Student: An arginine in a target loop, held by glutamates from an antibody Fv, marks this site on a Pseudomonas DNA-binding protein.

The target is: MPQEKIDLLRLQKPIRDEMNDLLRALNAASTREDIEAERAIQIESIQALQNTKRLRPADAEALFIIFDDAAEAKLENLP

The starting Fv is: VH: EVQLVESGGGLVQPGGSLRLSCAASGFTLSNGGLNWVRQAPGKGLEWVGEILILEKYYTTHYAESVKGRFTISRDDSKNSLYLQMNSLKTEDTAVYYCARELLEEDEDGIEYIVLDPWGQGTTVTVSS VL: DIVMTQTPLSLSVTPGQPASISCKSSQSLKRDQGNTSLNWVLQKPGQSPQRLIYEVSNRFSGVPDRFSGSGSGTDFTLKISRVEAEDVGVYYCMQYLYNITFGQGTKLEIK

How should I read the comparisons?

Tutor: All structures and binding effects here are computed, not measured. HC and LC mark the binder's heavy and light chains, each numbered sequentially. Other residues, like that arginine, Arg10, are the target's.

Student: What happens with HC E50Q plus LC D32K?

Tutor: HC Glu50 forms salt bridges with Arg10 and Arg56 and touches Ala58. LC Asp32 pairs with Arg54, touches Pro14 and makes a backbone hydrogen bond to Gln12. The variant ranks far lower than the start, with no reliable pose. Removing acids and adding a lysine probably suits these arginines poorly.

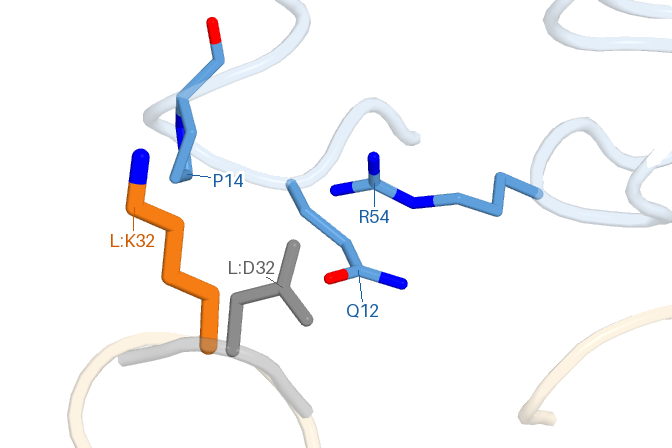
LC D32K overlaid on the earlier pose, with the old side chain gray, the new orange, and target Gln12, Pro14 and Arg54 blue. These views use one predicted model apiece and draw its polar contacts as dashes; the text goes by what most predictions agree on, which may be fewer bonds.

Student: And HC E101Q with LC D32G?

Tutor: HC Glu101 also bridges Arg10 and Arg56, while LC Asp32 holds Arg54. These mutations are predicted to be very damaging. No dependable pose emerges, plausibly because both charges vanish.

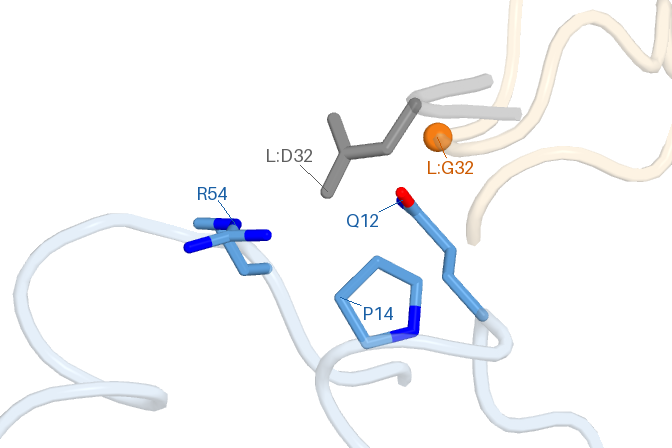
LC D32G overlaid on the earlier pose, near Gln12, Pro14 and Arg54.

Student: What about LC Q33D?

Tutor: LC Gln33 rests against Lys13 and Pro14. The variant ranks higher and becomes the running best. The aspartate keeps only Pro14, while HC Glu105 gains a salt bridge to Lys13. Extra negative charge may suit this basic patch.

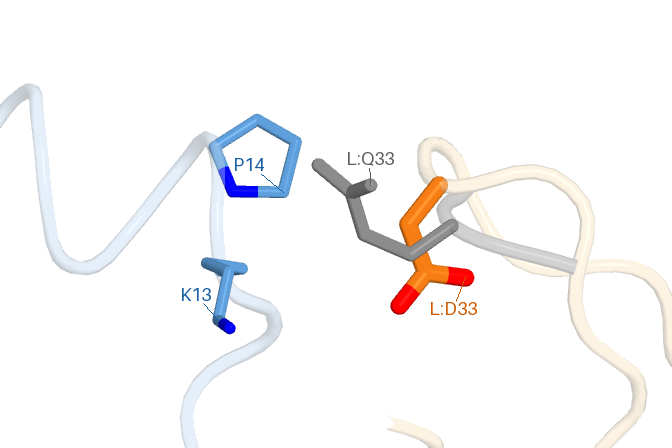
LC Q33D beside Lys13 and Pro14.

Student: How does HC E101V with LC D32T fare?

Tutor: The original acids engage Arg10, Arg56 and Arg54 between them. Replacing them is predicted to destabilize the complex greatly. The pose is uncertain, but neither neutral replacement can form a salt bridge.

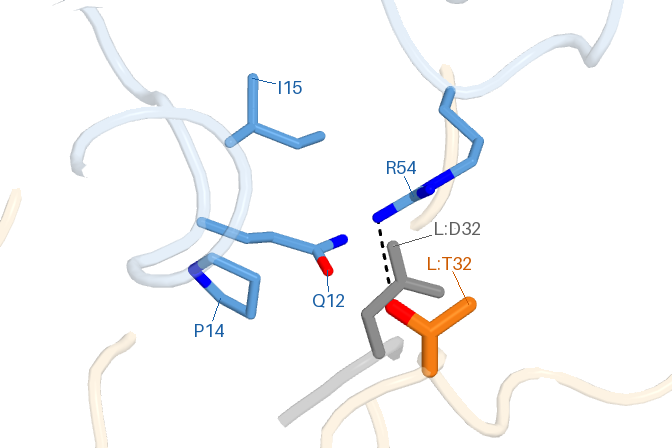
LC D32T with Gln12, Pro14, Ile15 and Arg54.

Student: And LC R31H plus LC N99F?

Tutor: LC Arg31 lies against Gln12, and LC Asn99 has no consistent partner. This variant ranks far lower. Without a trustworthy pose, contacts cannot explain why.

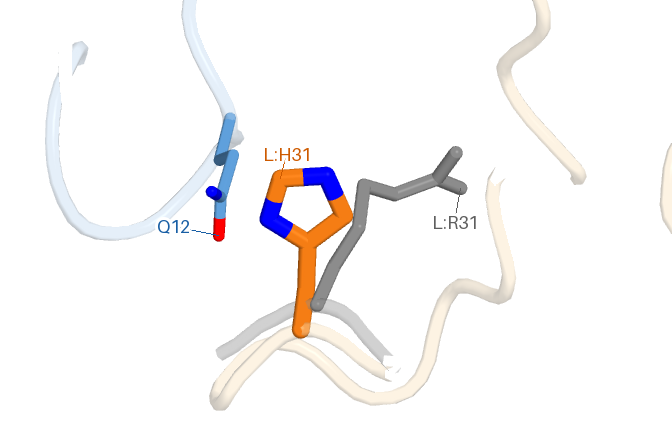
LC R31H overlaid on the earlier pose, beside Gln12.

Student: What does LC Y98R do?

Tutor: In the running best, LC Tyr98 touches Lys53, Leu55 and Pro57. The mutation is predicted to be very harmful. Arginine contacts Lys53 and hydrogen-bonds to its backbone, but leaves Leu55 and Pro57. Lost packing and added positive charge probably outweigh that bond.

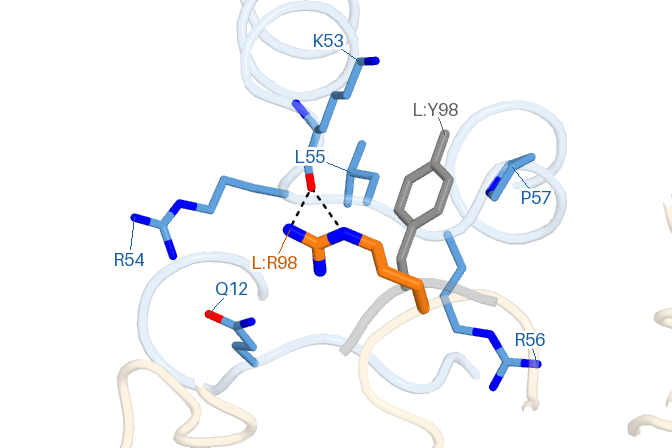
LC Y98R with Gln12 and the stretch from Lys53 to Pro57.

Student: Suppose LC Y98W comes with LC N99W?

Tutor: These replace that same tyrosine and the unengaged asparagine, and the variant ranks far lower. Both tryptophans meet Pro57, LC Trp99 reaches Ala58, and HC Leu54 gains Ile66. However, the losses include Lys53, Leu55 and the bridge from HC Glu50 to Arg56, suggesting that the bulk displaces the interface.

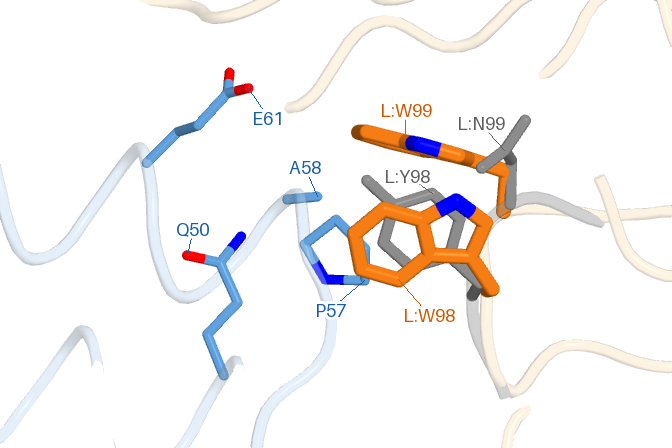
LC Y98W and N99W near Pro57, Ala58 and Glu61, with the old binder overlaid on the new pose.

Student: What of HC L52W with LC L97H?

Tutor: HC Leu52 sits against Ala58 and Asp59, and LC Leu97 grazes Gln12 and Arg56. The pair is predicted to destabilize the complex strongly. Tryptophan contacts Leu8, Leu9 and Ala58, while histidine only brushes Arg56. HC Leu54 trades Leu9 and Ala62 for Lys5 and Ile66, perhaps pushed aside by the larger ring.

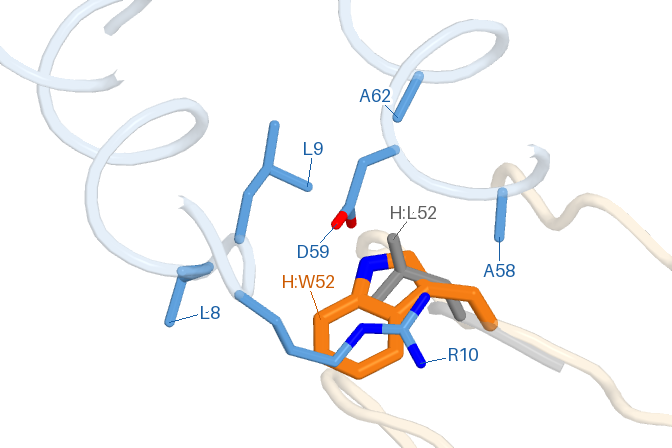
HC L52W among Leu8, Leu9, Ala58 and Asp59.

Student: And HC L103D with LC L97N?

Tutor: HC Leu103 skims Leu9, Arg10 and Arg16, and LC Leu97 is similarly peripheral. The combination is predicted to be highly damaging. Aspartate meets Arg10 and asparagine grazes Lys53 and Arg56. Despite gains elsewhere, HC Glu50 loses its Arg10 bridge and HC Thr59 its hydrogen bond to Ala58. The added acid may disturb existing pairings.

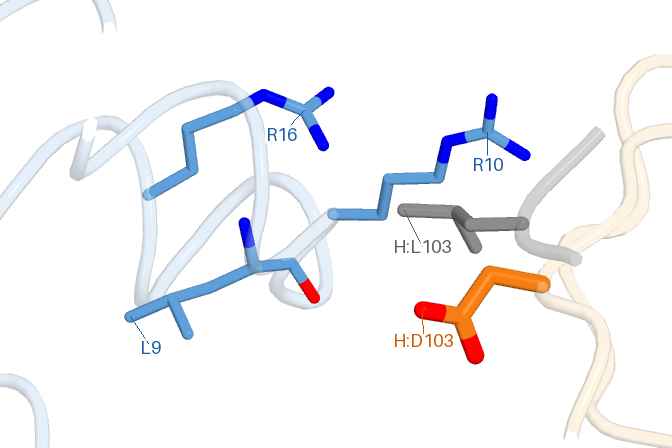
HC L103D near Leu9, Arg10 and Arg16.

Student: How about HC E111L with LC D32E?

Tutor: HC Glu111 bridges Arg16 and touches Lys13, while LC Asp32 engages Gln12 and Arg54. The variant ranks far lower and has no convincing pose. The lost HC charge, the longer LC acid, or both could be responsible.

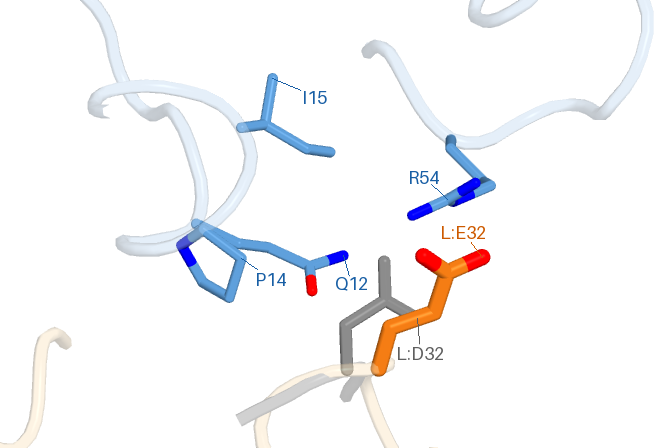
LC D32E overlaid on the earlier pose, near Gln12, Pro14 and Arg54.

Student: What about LC D32N alone?

Tutor: This gives Arg54 a similarly sized but neutral partner, and is predicted to be very harmful. Asparagine keeps the backbone bond to Gln12 and hydrogen-bonds to Arg54, but the salt bridge disappears, as does that between HC Glu105 and Lys13. The charge itself therefore seems important.

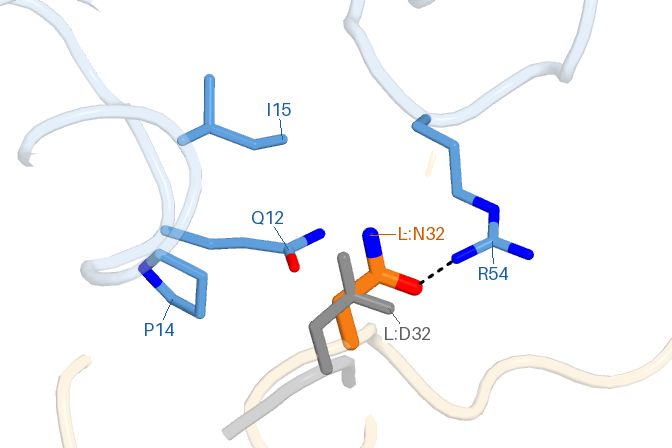
LC D32N with Gln12, Pro14, Ile15 and Arg54.

Student: And HC G109I plus LC R31K?

Tutor: HC Gly109 scarcely reaches Lys13, and LC Arg31 leans on Gln12. The pair is predicted to be tolerated, ranking about level, and is not kept. Isoleucine finds no steady partner and HC Leu54 loses Ala62, but lysine preserves the Gln12 contact and the charge, which may suffice.

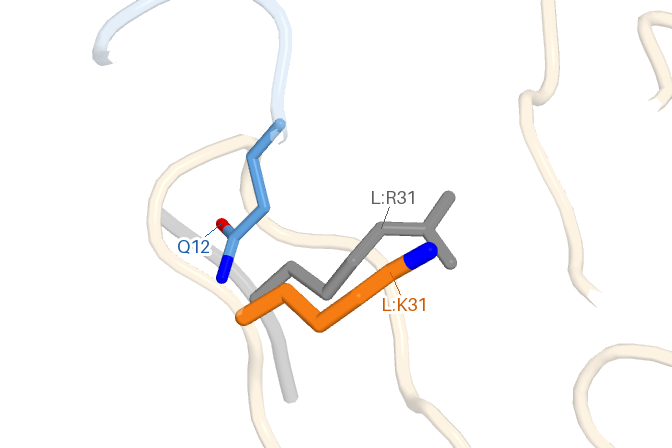
LC R31K beside Gln12.

Student: What comes of HC Y58S with HC L103Q?

Tutor: HC Tyr58 has no lasting target contact, and HC Leu103 only skims Leu9, Arg10 and Arg16. Together the mutations are predicted to be advantageous, and both join the running best. Serine stays unengaged, glutamine settles against Arg10, and HC Tyr57 gains Lys5. A neutral polar neighbor may suit Arg10, though either mutation could supply the benefit.

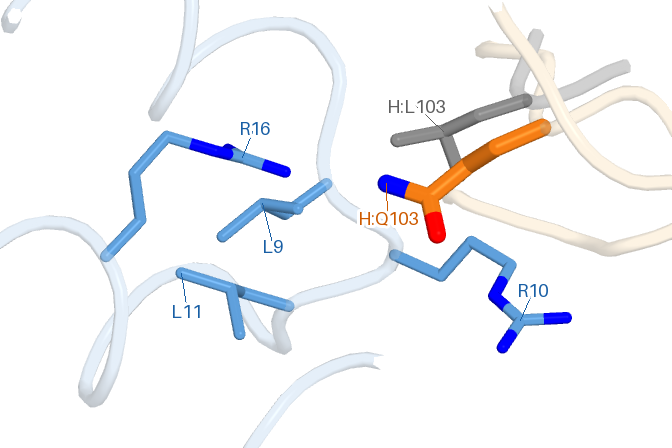
HC L103Q with Leu9, Arg10, Leu11 and Arg16.

Student: And HC N31V?

Tutor: HC Asn31 touches Leu8. The mutation is predicted to be harmless but no real gain, so the running best stands. Valine also touches Leu8, apparently serving equally well, and LC Asp33 adds a backbone hydrogen bond to Gln12.

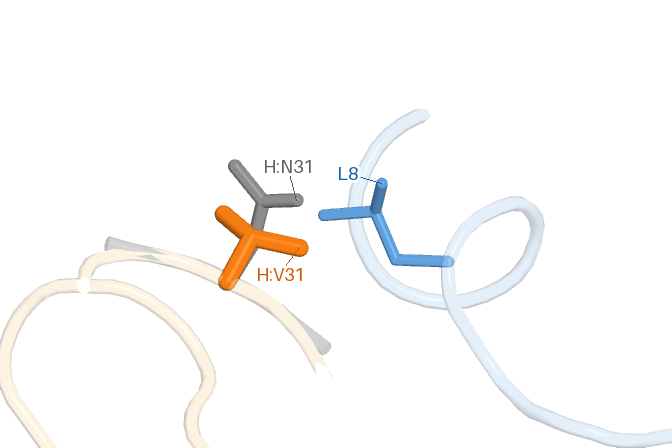
HC N31V beside Leu8.

Student: What about HC T59F with LC N99V?

Tutor: HC Thr59 hydrogen-bonds to the Ala58 backbone and contacts Ala58, Glu61 and Ala62, while LC Asn99 lacks a steady partner. The pair is predicted to stabilize the complex and is carried forward. Phenylalanine gives up the hydrogen bond but keeps those neighbors and adds Ile65. Valine meets Pro57 and LC Tyr98 gains Arg56, although HC Glu50 leaves Ala58 and HC Tyr57 leaves Lys5. Broader nonpolar coverage of this helix probably helps, with neither mutation isolated.

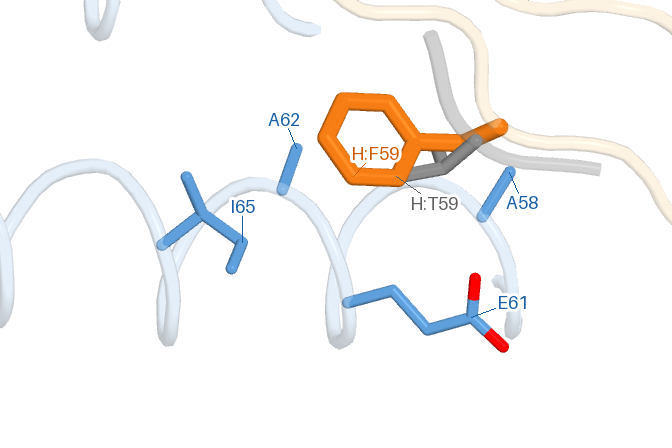
HC T59F against Ala58, Glu61, Ala62 and Ile65.

Student: Which design is best overall?

Tutor: The one carrying HC Y58S, T59F and L103Q with LC Q33D and N99V. It ranks far higher than the start, with a confidently predicted interface.

Its sequence is: VH: EVQLVESGGGLVQPGGSLRLSCAASGFTLSNGGLNWVRQAPGKGLEWVGEILILEKYSFTHYAESVKGRFTISRDDSKNSLYLQMNSLKTEDTAVYYCARELQEEDEDGIEYIVLDPWGQGTTVTVSS VL: DIVMTQTPLSLSVTPGQPASISCKSSQSLKRDDGNTSLNWVLQKPGQSPQRLIYEVSNRFSGVPDRFSGSGSGTDFTLKISRVEAEDVGVYYCMQYLYVITFGQGTKLEIK

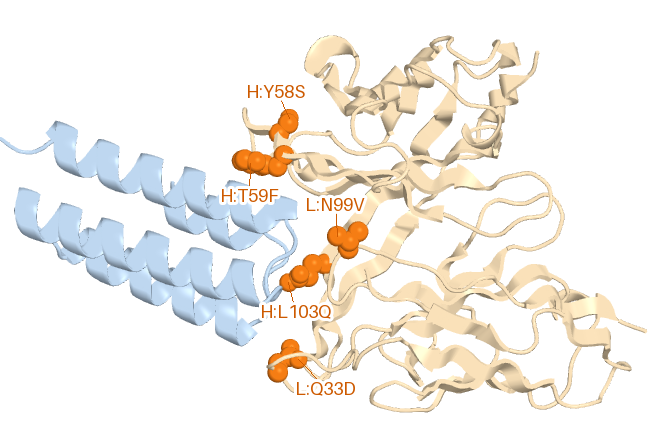
The final complex, with the target pale blue, the binder pale orange and mutated side chains as orange spheres.

Student: So what does this target want from a binder?

Tutor: The predictions favor acids facing its arginines: HC Glu50 and Glu101 at Arg10 and Arg56, HC Glu111 at Arg16, and LC Asp32 at Arg54, the only one of these mutated alone. They also favor LC Asp33 near Pro14 and, as part of a pair, neutral HC Gln103 beside Arg10.

Around those charges, they favor fitted packing: LC Tyr98 along Lys53 to Pro57, and HC Leu52, HC Phe59 and LC Val99 on the adjoining helix. They disfavor neutralizing the bridging acids, putting arginine at LC 98, and the variants with tryptophan at HC 52 or LC 98 and 99.